Reading the interface between a minibinder and DndE

On DndE, a DNA sulfur modification protein from Bacteroidota, the binder studied here covers a surface formed mostly by helices. Aliphatic and aromatic side chains make up much of this site, alongside several charged residues and some loop positions.

Target sequence: MFNTIKTSKENKERVVQLTRKLNLGAENVIARIAFAYSLGNEHKVNLSEVHDSQGKEYTYKVLFGDYGDFYMAILCVHYNIHISDKDLARYVKMHIDDGLEMIEKEFKNFSGSGIDFLTQRIEGGLT

Starting sequence of the 64-residue minibinder: MKKIIEILKKVENSEKPNKTAVEAVRESIGDEELKTVALAIALVADNAEKVRKIREAIEELANS

The two are predicted to dock like this:
Amino acid sequence: MFNTIKTSKENKERVVQLTRKLNLGAENVIARIAFAYSLGNEHKVNLSEVHDSQGKEYTYKVLFGDYGDFYMAILCVHYNIHISDKDLARYVKMHIDDGLEMIEKEFKNFSGSGIDFLTQRIEGGLT
Amino acid sequence: MKKIIEILKKVENSEKPNKTAVEAVRESIGDEELKTVALAIALVADNAEKVRKIREAIEELANS
Repeated sequence: MFNTIKTSKENKERVVQLTRKLNLGAENVIARIAFAYSLGNEHKVNLSEVHDSQGKEYTYKVLFGDYGDFYMAILCVHYNIHISDKDLARYVKMHIDDGLEMIEKEFKNFSGSGIDFLTQRIEGGLT
Repeated sequence: MKKIIEILKKVENSEKPNKTAVEAVRESIGDEELKTVALAIALVADNAEKVRKIREAIEELANS
């Protein structure tokens, strides 16, 4: 399993702001939510387009707690890869960055709590 | 992992996977780690085939 990943420089501040605004948990919880949010969209990142890694460093354990195998299962099903894939950490980093960007963009125009925002996304489309 | 597998089975067998996943979030309010897992399931549960593959992948890891 990978040891650490780093977000982009922009996402270092973004995760701090979203943690406060969403009120859904600590920064590692927000990163997990962003990861899943990104992967819920049939979207596949292009590994050749990796942005900077000058942001916040997260260990695998801090990111995913006791349920890392679950979060890796989502990723592996998404890309049809094995958990030993050499690019696993890059996918994790890129989907966290992508998810943070998506949530910030979409939440800033939303009237409601962080949980209401996610529930709306889960139960229906955003306009 | 047992509770996660239970949630995934409920969602997989549901006629309304997204609603079933939201209900799992509400039922997990006493457990922050499990609540986040349930939320992640809800966010990625766009079809039963994907949910089934995730469940099978977790079960394979648990049995290895």

The binder's third helix lies across the site, meeting target residues that include Arg32, Tyr67, Phe70 and Ile122. Its first helix also reaches the target's Tyr67 and Phe70, its second meets Ile122, and its fourth runs along Ala73, Ile74 and Val77. All structures and binding effects described here are computed predictions rather than measurements. Each variant is built on, and compared with, the best design so far, called the baseline.

Problem: Binder Leu39, in the third helix, rests against the target's Ile33 and Leu118. What does L39Y do?

Solution: It is predicted to be tolerated, with no clear gain, so the baseline stays. Tyrosine keeps the contact with Leu118 but loses Ile33. Nearby, binder Glu33 trades its salt bridge with target Arg32 for a hydrogen bond to the backbone of target Asp66, close to that residue's negative charge. There appears to be room for a ring here, but no net reward.

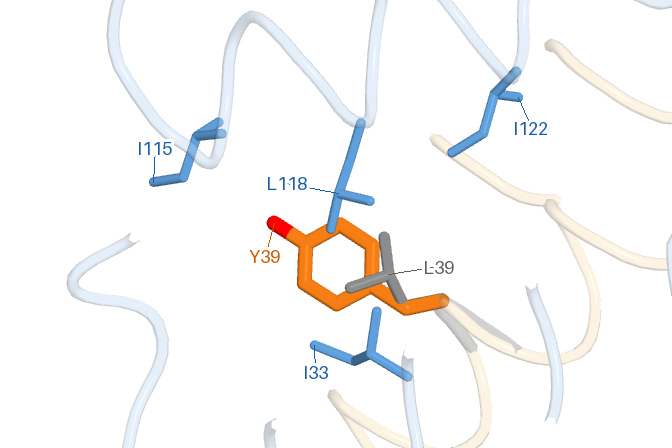
L39Y near target Ile33, Ile115, Leu118 and Ile122, with the old side chain gray, the new one orange and the target's residues blue. Only one of the repeated predictions is pictured each time, with dashes for its possible hydrogen bonds; the discussion ignores those that don't recur across predictions.

Problem: Binder Ile54, in the fourth helix, sits against target Ile74 and Val77. What happens when I54E is combined with L39Y?

Solution: Predicted affinity is far lower, and the variant is dropped. Glu54 still lies against Ile74 and Val77, while Tyr39 touches target Leu118 and Ile122. Binder Glu33 again loses its salt bridge, and binder Lys50 loses a hydrogen bond to the target backbone. Since L39Y alone is tolerated, I54E is the likely cause: a carboxylate gives up water to sit among nonpolar groups that cannot compensate it.

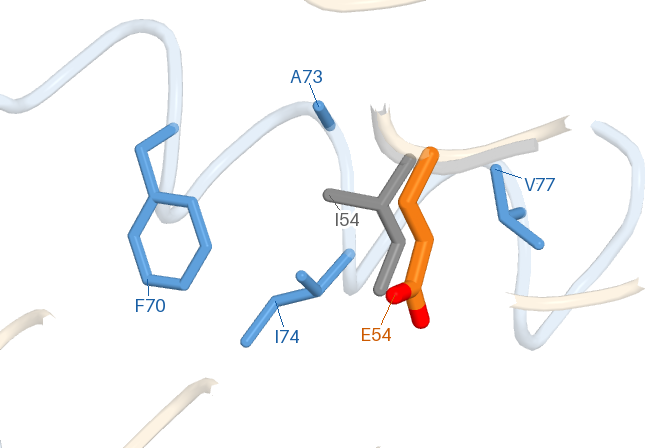
I54E beside target Phe70, Ala73, Ile74 and Val77.

Problem: Binder Glu33, in the third helix, forms a salt bridge with target Arg32 and leans on target Tyr67. How does E33L fare?

Solution: Computed binding goes down, so glutamate stays. Leucine still touches Tyr67, and binder Thr36 and Ala40 gain contacts with target Tyr71, but an uncharged side chain cannot form the salt bridge. The new contacts apparently do not make up for glutamate's polar interactions.

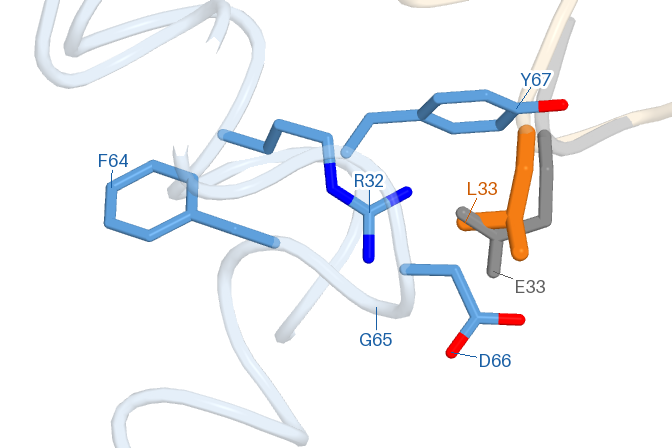
E33L with target Arg32, Asp66 and Tyr67.

Problem: L39I moves the side-chain branch closer to the backbone at the binder position that meets target Ile33 and Leu118. Does the shape matter?

Solution: Predicted affinity is about the same, and leucine is retained. Isoleucine only grazes Ile33 and Leu118, which suggests that a snug fit against them is not essential.

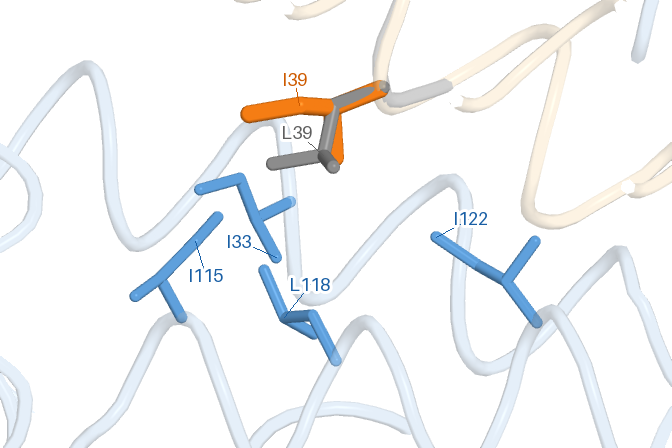
L39I among target Ile33, Ile115, Leu118 and Ile122.

Problem: Binder Lys53, in the fourth helix, lies against target Val77. What follows from K53Y?

Solution: Computed binding holds about level, leaving the baseline as it is. Tyrosine also touches Val77. Its ring probably supplies much the same nonpolar contact as the hydrocarbon part of lysine, and the positive charge seems dispensable.

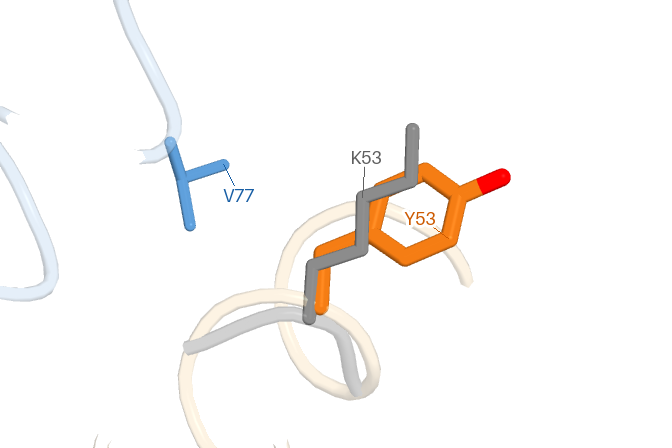
K53Y next to target Val77.

Problem: I54L puts an isomer in place of the binder isoleucine that touches target Ile74 and Val77. How does the interface respond?

Solution: The mutation is predicted to be tolerated, though it is not carried forward. Leucine keeps Ile74 and exchanges Val77 for target Ala73. Set beside the glutamate variant, this suggests that nonpolar character matters more here than exact shape.

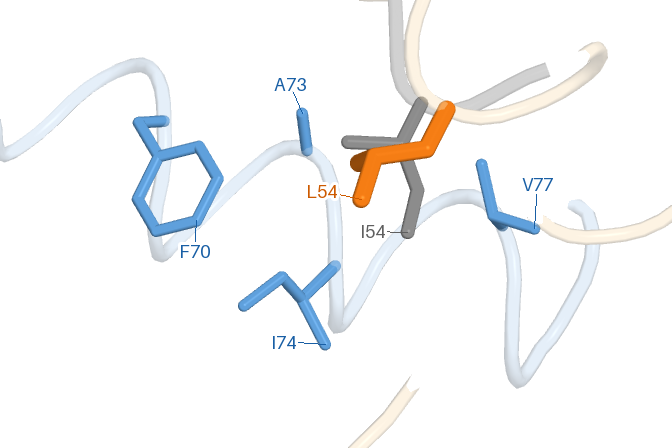
I54L with target Phe70, Ala73, Ile74 and Val77.

Problem: Binder Asn18, in the second helix, touches target Ile122 and hydrogen-bonds to its backbone. What is the effect of N18K?

Solution: Predicted affinity is higher, and this variant becomes the baseline. Lysine gives up the hydrogen bond but lies along both Ile122 and target Leu126. Elsewhere, binder Glu32 meets target Val29, and binder Lys50 loses its hydrogen bond to the target. Lysine's long, flexible chain may suit this nonpolar patch because it can cover the surface while leaving its charge in water.

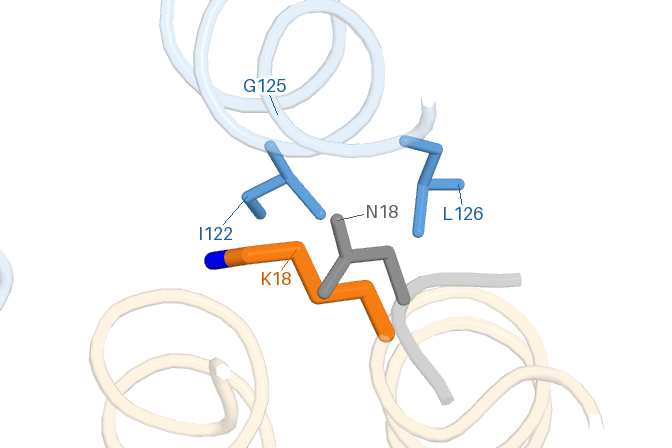
N18K beside target Ile122, Gly125 and Leu126.

Problem: In this baseline, binder Met1 touches target Tyr67, while binder Lys50, in the fourth helix, just brushes the target's Leu39 and Val77. What do M1W and K50R do together?

Solution: The pair is predicted to be damaging, and neither mutation is kept. Trp1 spreads over target Tyr67, Asp69 and Phe70, and Arg50 hydrogen-bonds to the backbone of target Leu39, but binder Ile4 loses contact with Phe70. The bulky tryptophan may displace existing packing, although the effects of the two mutations cannot be separated.

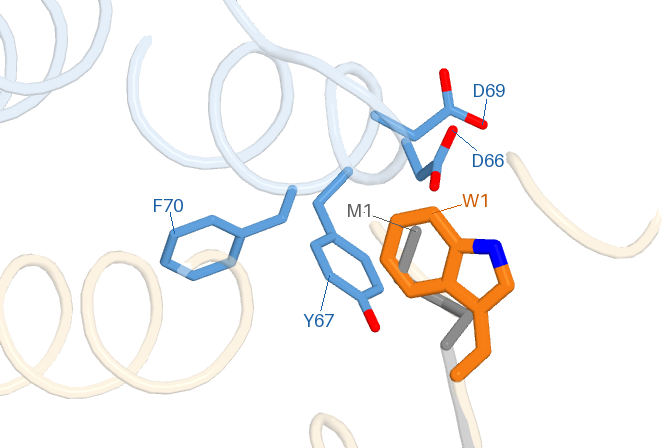
M1W near target Asp66, Tyr67, Asp69 and Phe70.

Problem: Binder Lys18 lies along target Ile122 and Leu126. What happens when K18Y places an aromatic ring there?

Solution: The modelled interface deteriorates, so lysine remains. Tyrosine touches Leu126 but no longer Ile122, and binder Glu32 loses target Val29. A rigid ring may be less able to follow this surface than a flexible chain.

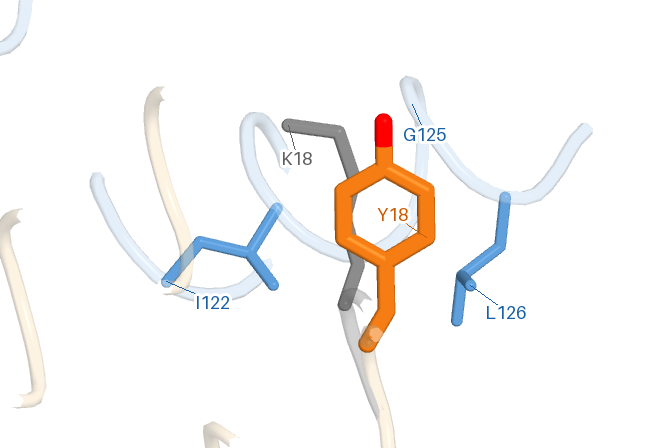
K18Y with target Ile122, Gly125 and Leu126.

Problem: Binder Ile58, in the fourth helix, contacts target Phe70 and Ala73. What comes of shortening it by one carbon with I58V?

Solution: Computed binding goes up, and I58V joins N18K in the baseline. Valine keeps the contact with Phe70, while binder Leu61 takes over the one with Ala73. A smaller side chain plausibly lets this helix settle more comfortably on the target.

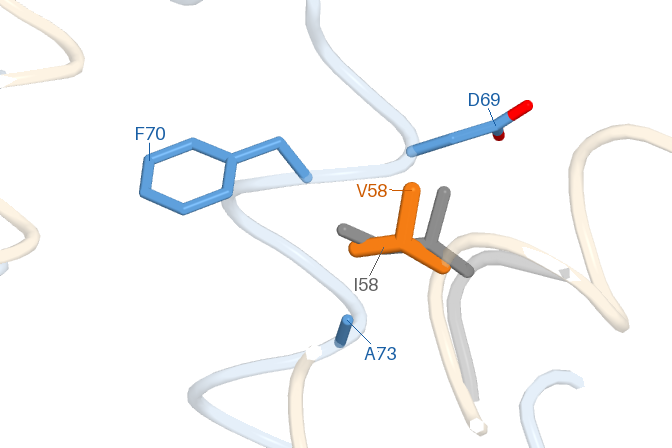
I58V beside target Asp69, Phe70 and Ala73.

Problem: Binder Ala40, in the third helix, rests on target Phe70, and binder Ile54 on target Ile74 and Val77. How does a variant with both A40M and I54L compare?

Solution: It is less likely to bind, by the model, and is set aside. Met40 reaches target Ile33 and Ala36 as well as Phe70, and Leu54 again meets target Ala73 and Ile74. However, binder Leu43 and Val44 lose target Ala36, and binder Val22 loses target Ile122. Because I54L is tolerated on an earlier baseline, suspicion falls on methionine crowding its neighbors, though A40M is not tested alone.

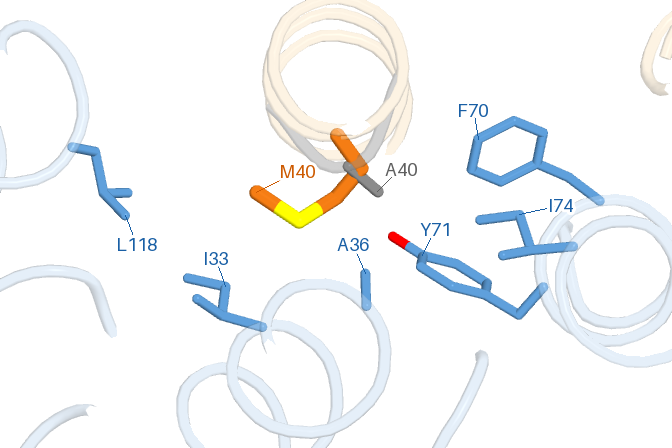
A40M among target Ile33, Ala36, Phe70, Tyr71, Ile74 and Leu118.

Problem: Binder Leu34, in the third helix, makes only glancing contact with target Tyr67. What does L34F change?

Solution: Predicted affinity is lower, and the baseline keeps leucine. Phenylalanine also just skims Tyr67. Binder Met1 gains target Phe70 and binder Leu39 gains target Ile115, while binder Val44 loses target Ala36. These shifts do not clearly explain the result.

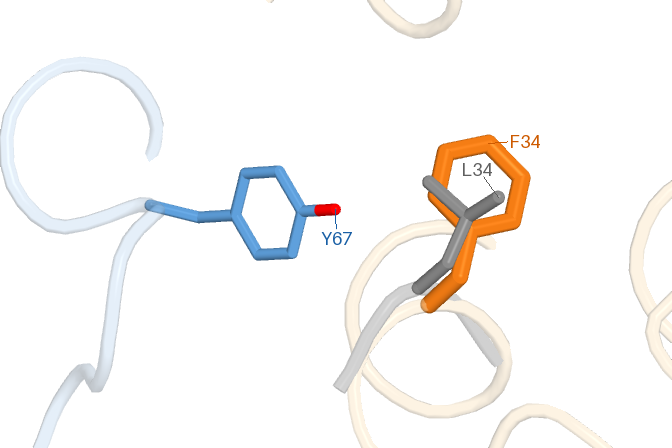
L34F next to target Tyr67.

Problem: In the current baseline, binder Lys18 rests on target Ile122. With Val58 now present, what does the reversal K18N do?

Solution: Computed binding goes down, and lysine stays. Asparagine touches Ile122 and recovers its hydrogen bond to that backbone, so an added hydrogen bond need not mean a better design. Lysine is preferred here even without a close contact to target Leu126, so that contact cannot be the whole explanation.

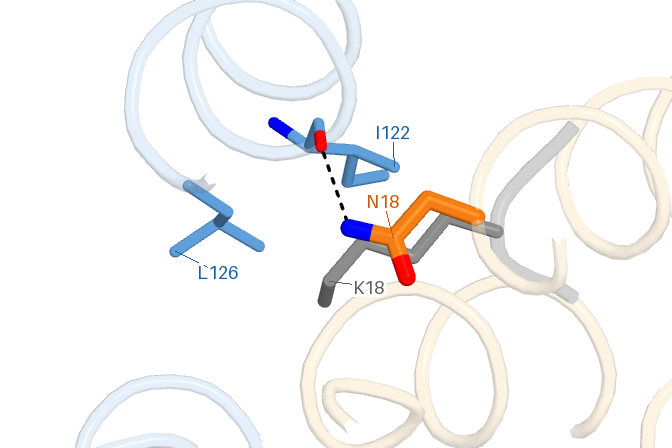
K18N with target Ile122 and Leu126.

Problem: In the binder's third helix, Ile41 touches target Phe70, and Val44 touches target Ala36 and Ile74. What results from I41M together with V44N?

Solution: Predicted affinity is essentially unchanged, and the baseline stands. Met41 keeps the Phe70 contact. Asn44 stays against Ile74 and hydrogen-bonds to the backbone of target Ala36 and Gly40. Those bonds may repay the cost of burying a polar group, although opposing effects of the two mutations could also cancel.

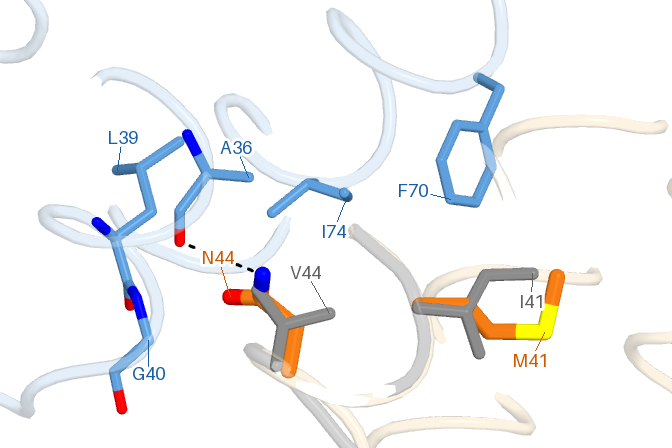
V44N and I41M near target Ala36, Leu39, Gly40, Phe70 and Ile74.

Problem: Binder Leu39 now only lightly touches target Ile33, Ile115 and Leu118. What happens when L39G removes its side chain?

Solution: The mutation is predicted to be damaging and is not kept. Glycine scarcely reaches target Ile122. Binder Lys18 and Val22 lose their contacts with Ile122, and binder Thr36 loses target Arg32, although binder Arg26 gains a salt bridge with target Glu123. Since tyrosine and isoleucine are tolerated, this position may need some bulk to support its surroundings. Glycine's flexibility may also destabilize the helix.

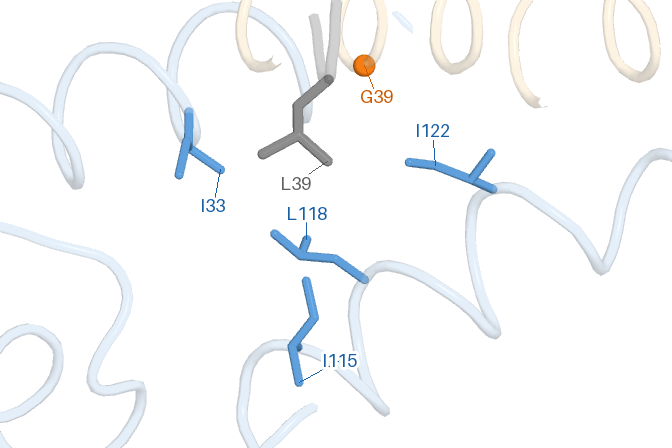
L39G with target Ile33, Ile115, Leu118 and Ile122.

Problem: Binder Val22, in the second helix, touches target Ile122, and binder Val58 touches target Phe70. What is the effect of enlarging one and shrinking the other with V22L and V58A?

Solution: The pair is predicted to be advantageous, and both mutations enter the baseline. Leu22 reaches target Glu123 as well as Ile122, while Ala58 only brushes target Asp69, Phe70 and Ala73. The binder's Leu8, Lys18 and Leu39 gain contacts with the target's Phe70, Gly125 and Ile115, respectively. More reach in one place and less bulk in another may seat the binder better, but neither mutation can be credited alone.

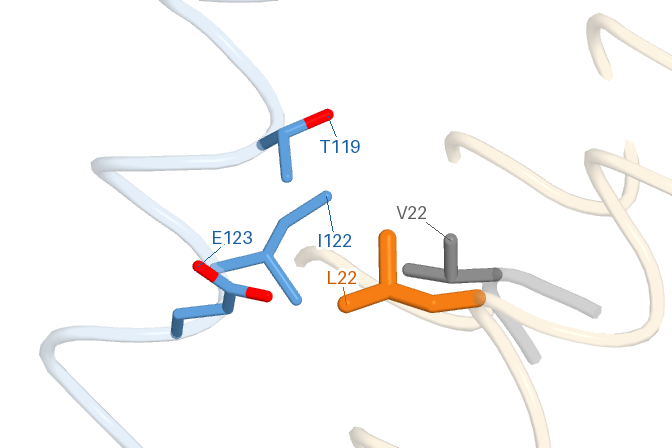
V22L beside target Thr119, Ile122 and Glu123.

The best design overall carries N18K, V22L and I58A relative to the start. Its predicted binding is far better than that of the starting design, and its interface is modelled with confidence.

Final sequence: MKKIIEILKKVENSEKPKKTALEAVRESIGDEELKTVALAIALVADNAEKVRKIREAAEELANS

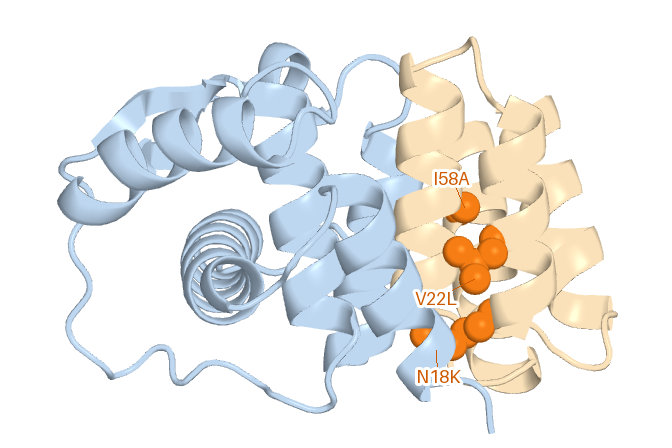
The whole final complex, with the target pale blue, the binder pale orange and the side chains that differ from the start shown as orange spheres.

Against DndE, the predictions favor a largely nonpolar interface organized around the target's Phe70 and Ile122. The binder surrounds Phe70 with Met1, Ile4, Leu8, Val37, Ala40 and Ile41, and covers Ile122 with Lys18, Leu22, Ala42 and Leu43. On the binder, they favor lysine over asparagine or tyrosine at 18, glutamate at 33 facing target Arg32, a substantial side chain at 39, and isoleucine or leucine at 54. Position 58 does better with less bulk, as valine, or as alanine when paired with leucine at 22. Position 53 accepts either lysine or tyrosine.

The predictions disfavor leucine at binder position 33, phenylalanine at 34 and glycine at 39. Evidence from paired mutations also argues against methionine at 40, against tryptophan at 1 combined with arginine at 50, and most strongly against a negative charge at 54, where the target presents nonpolar Ile74 and Val77.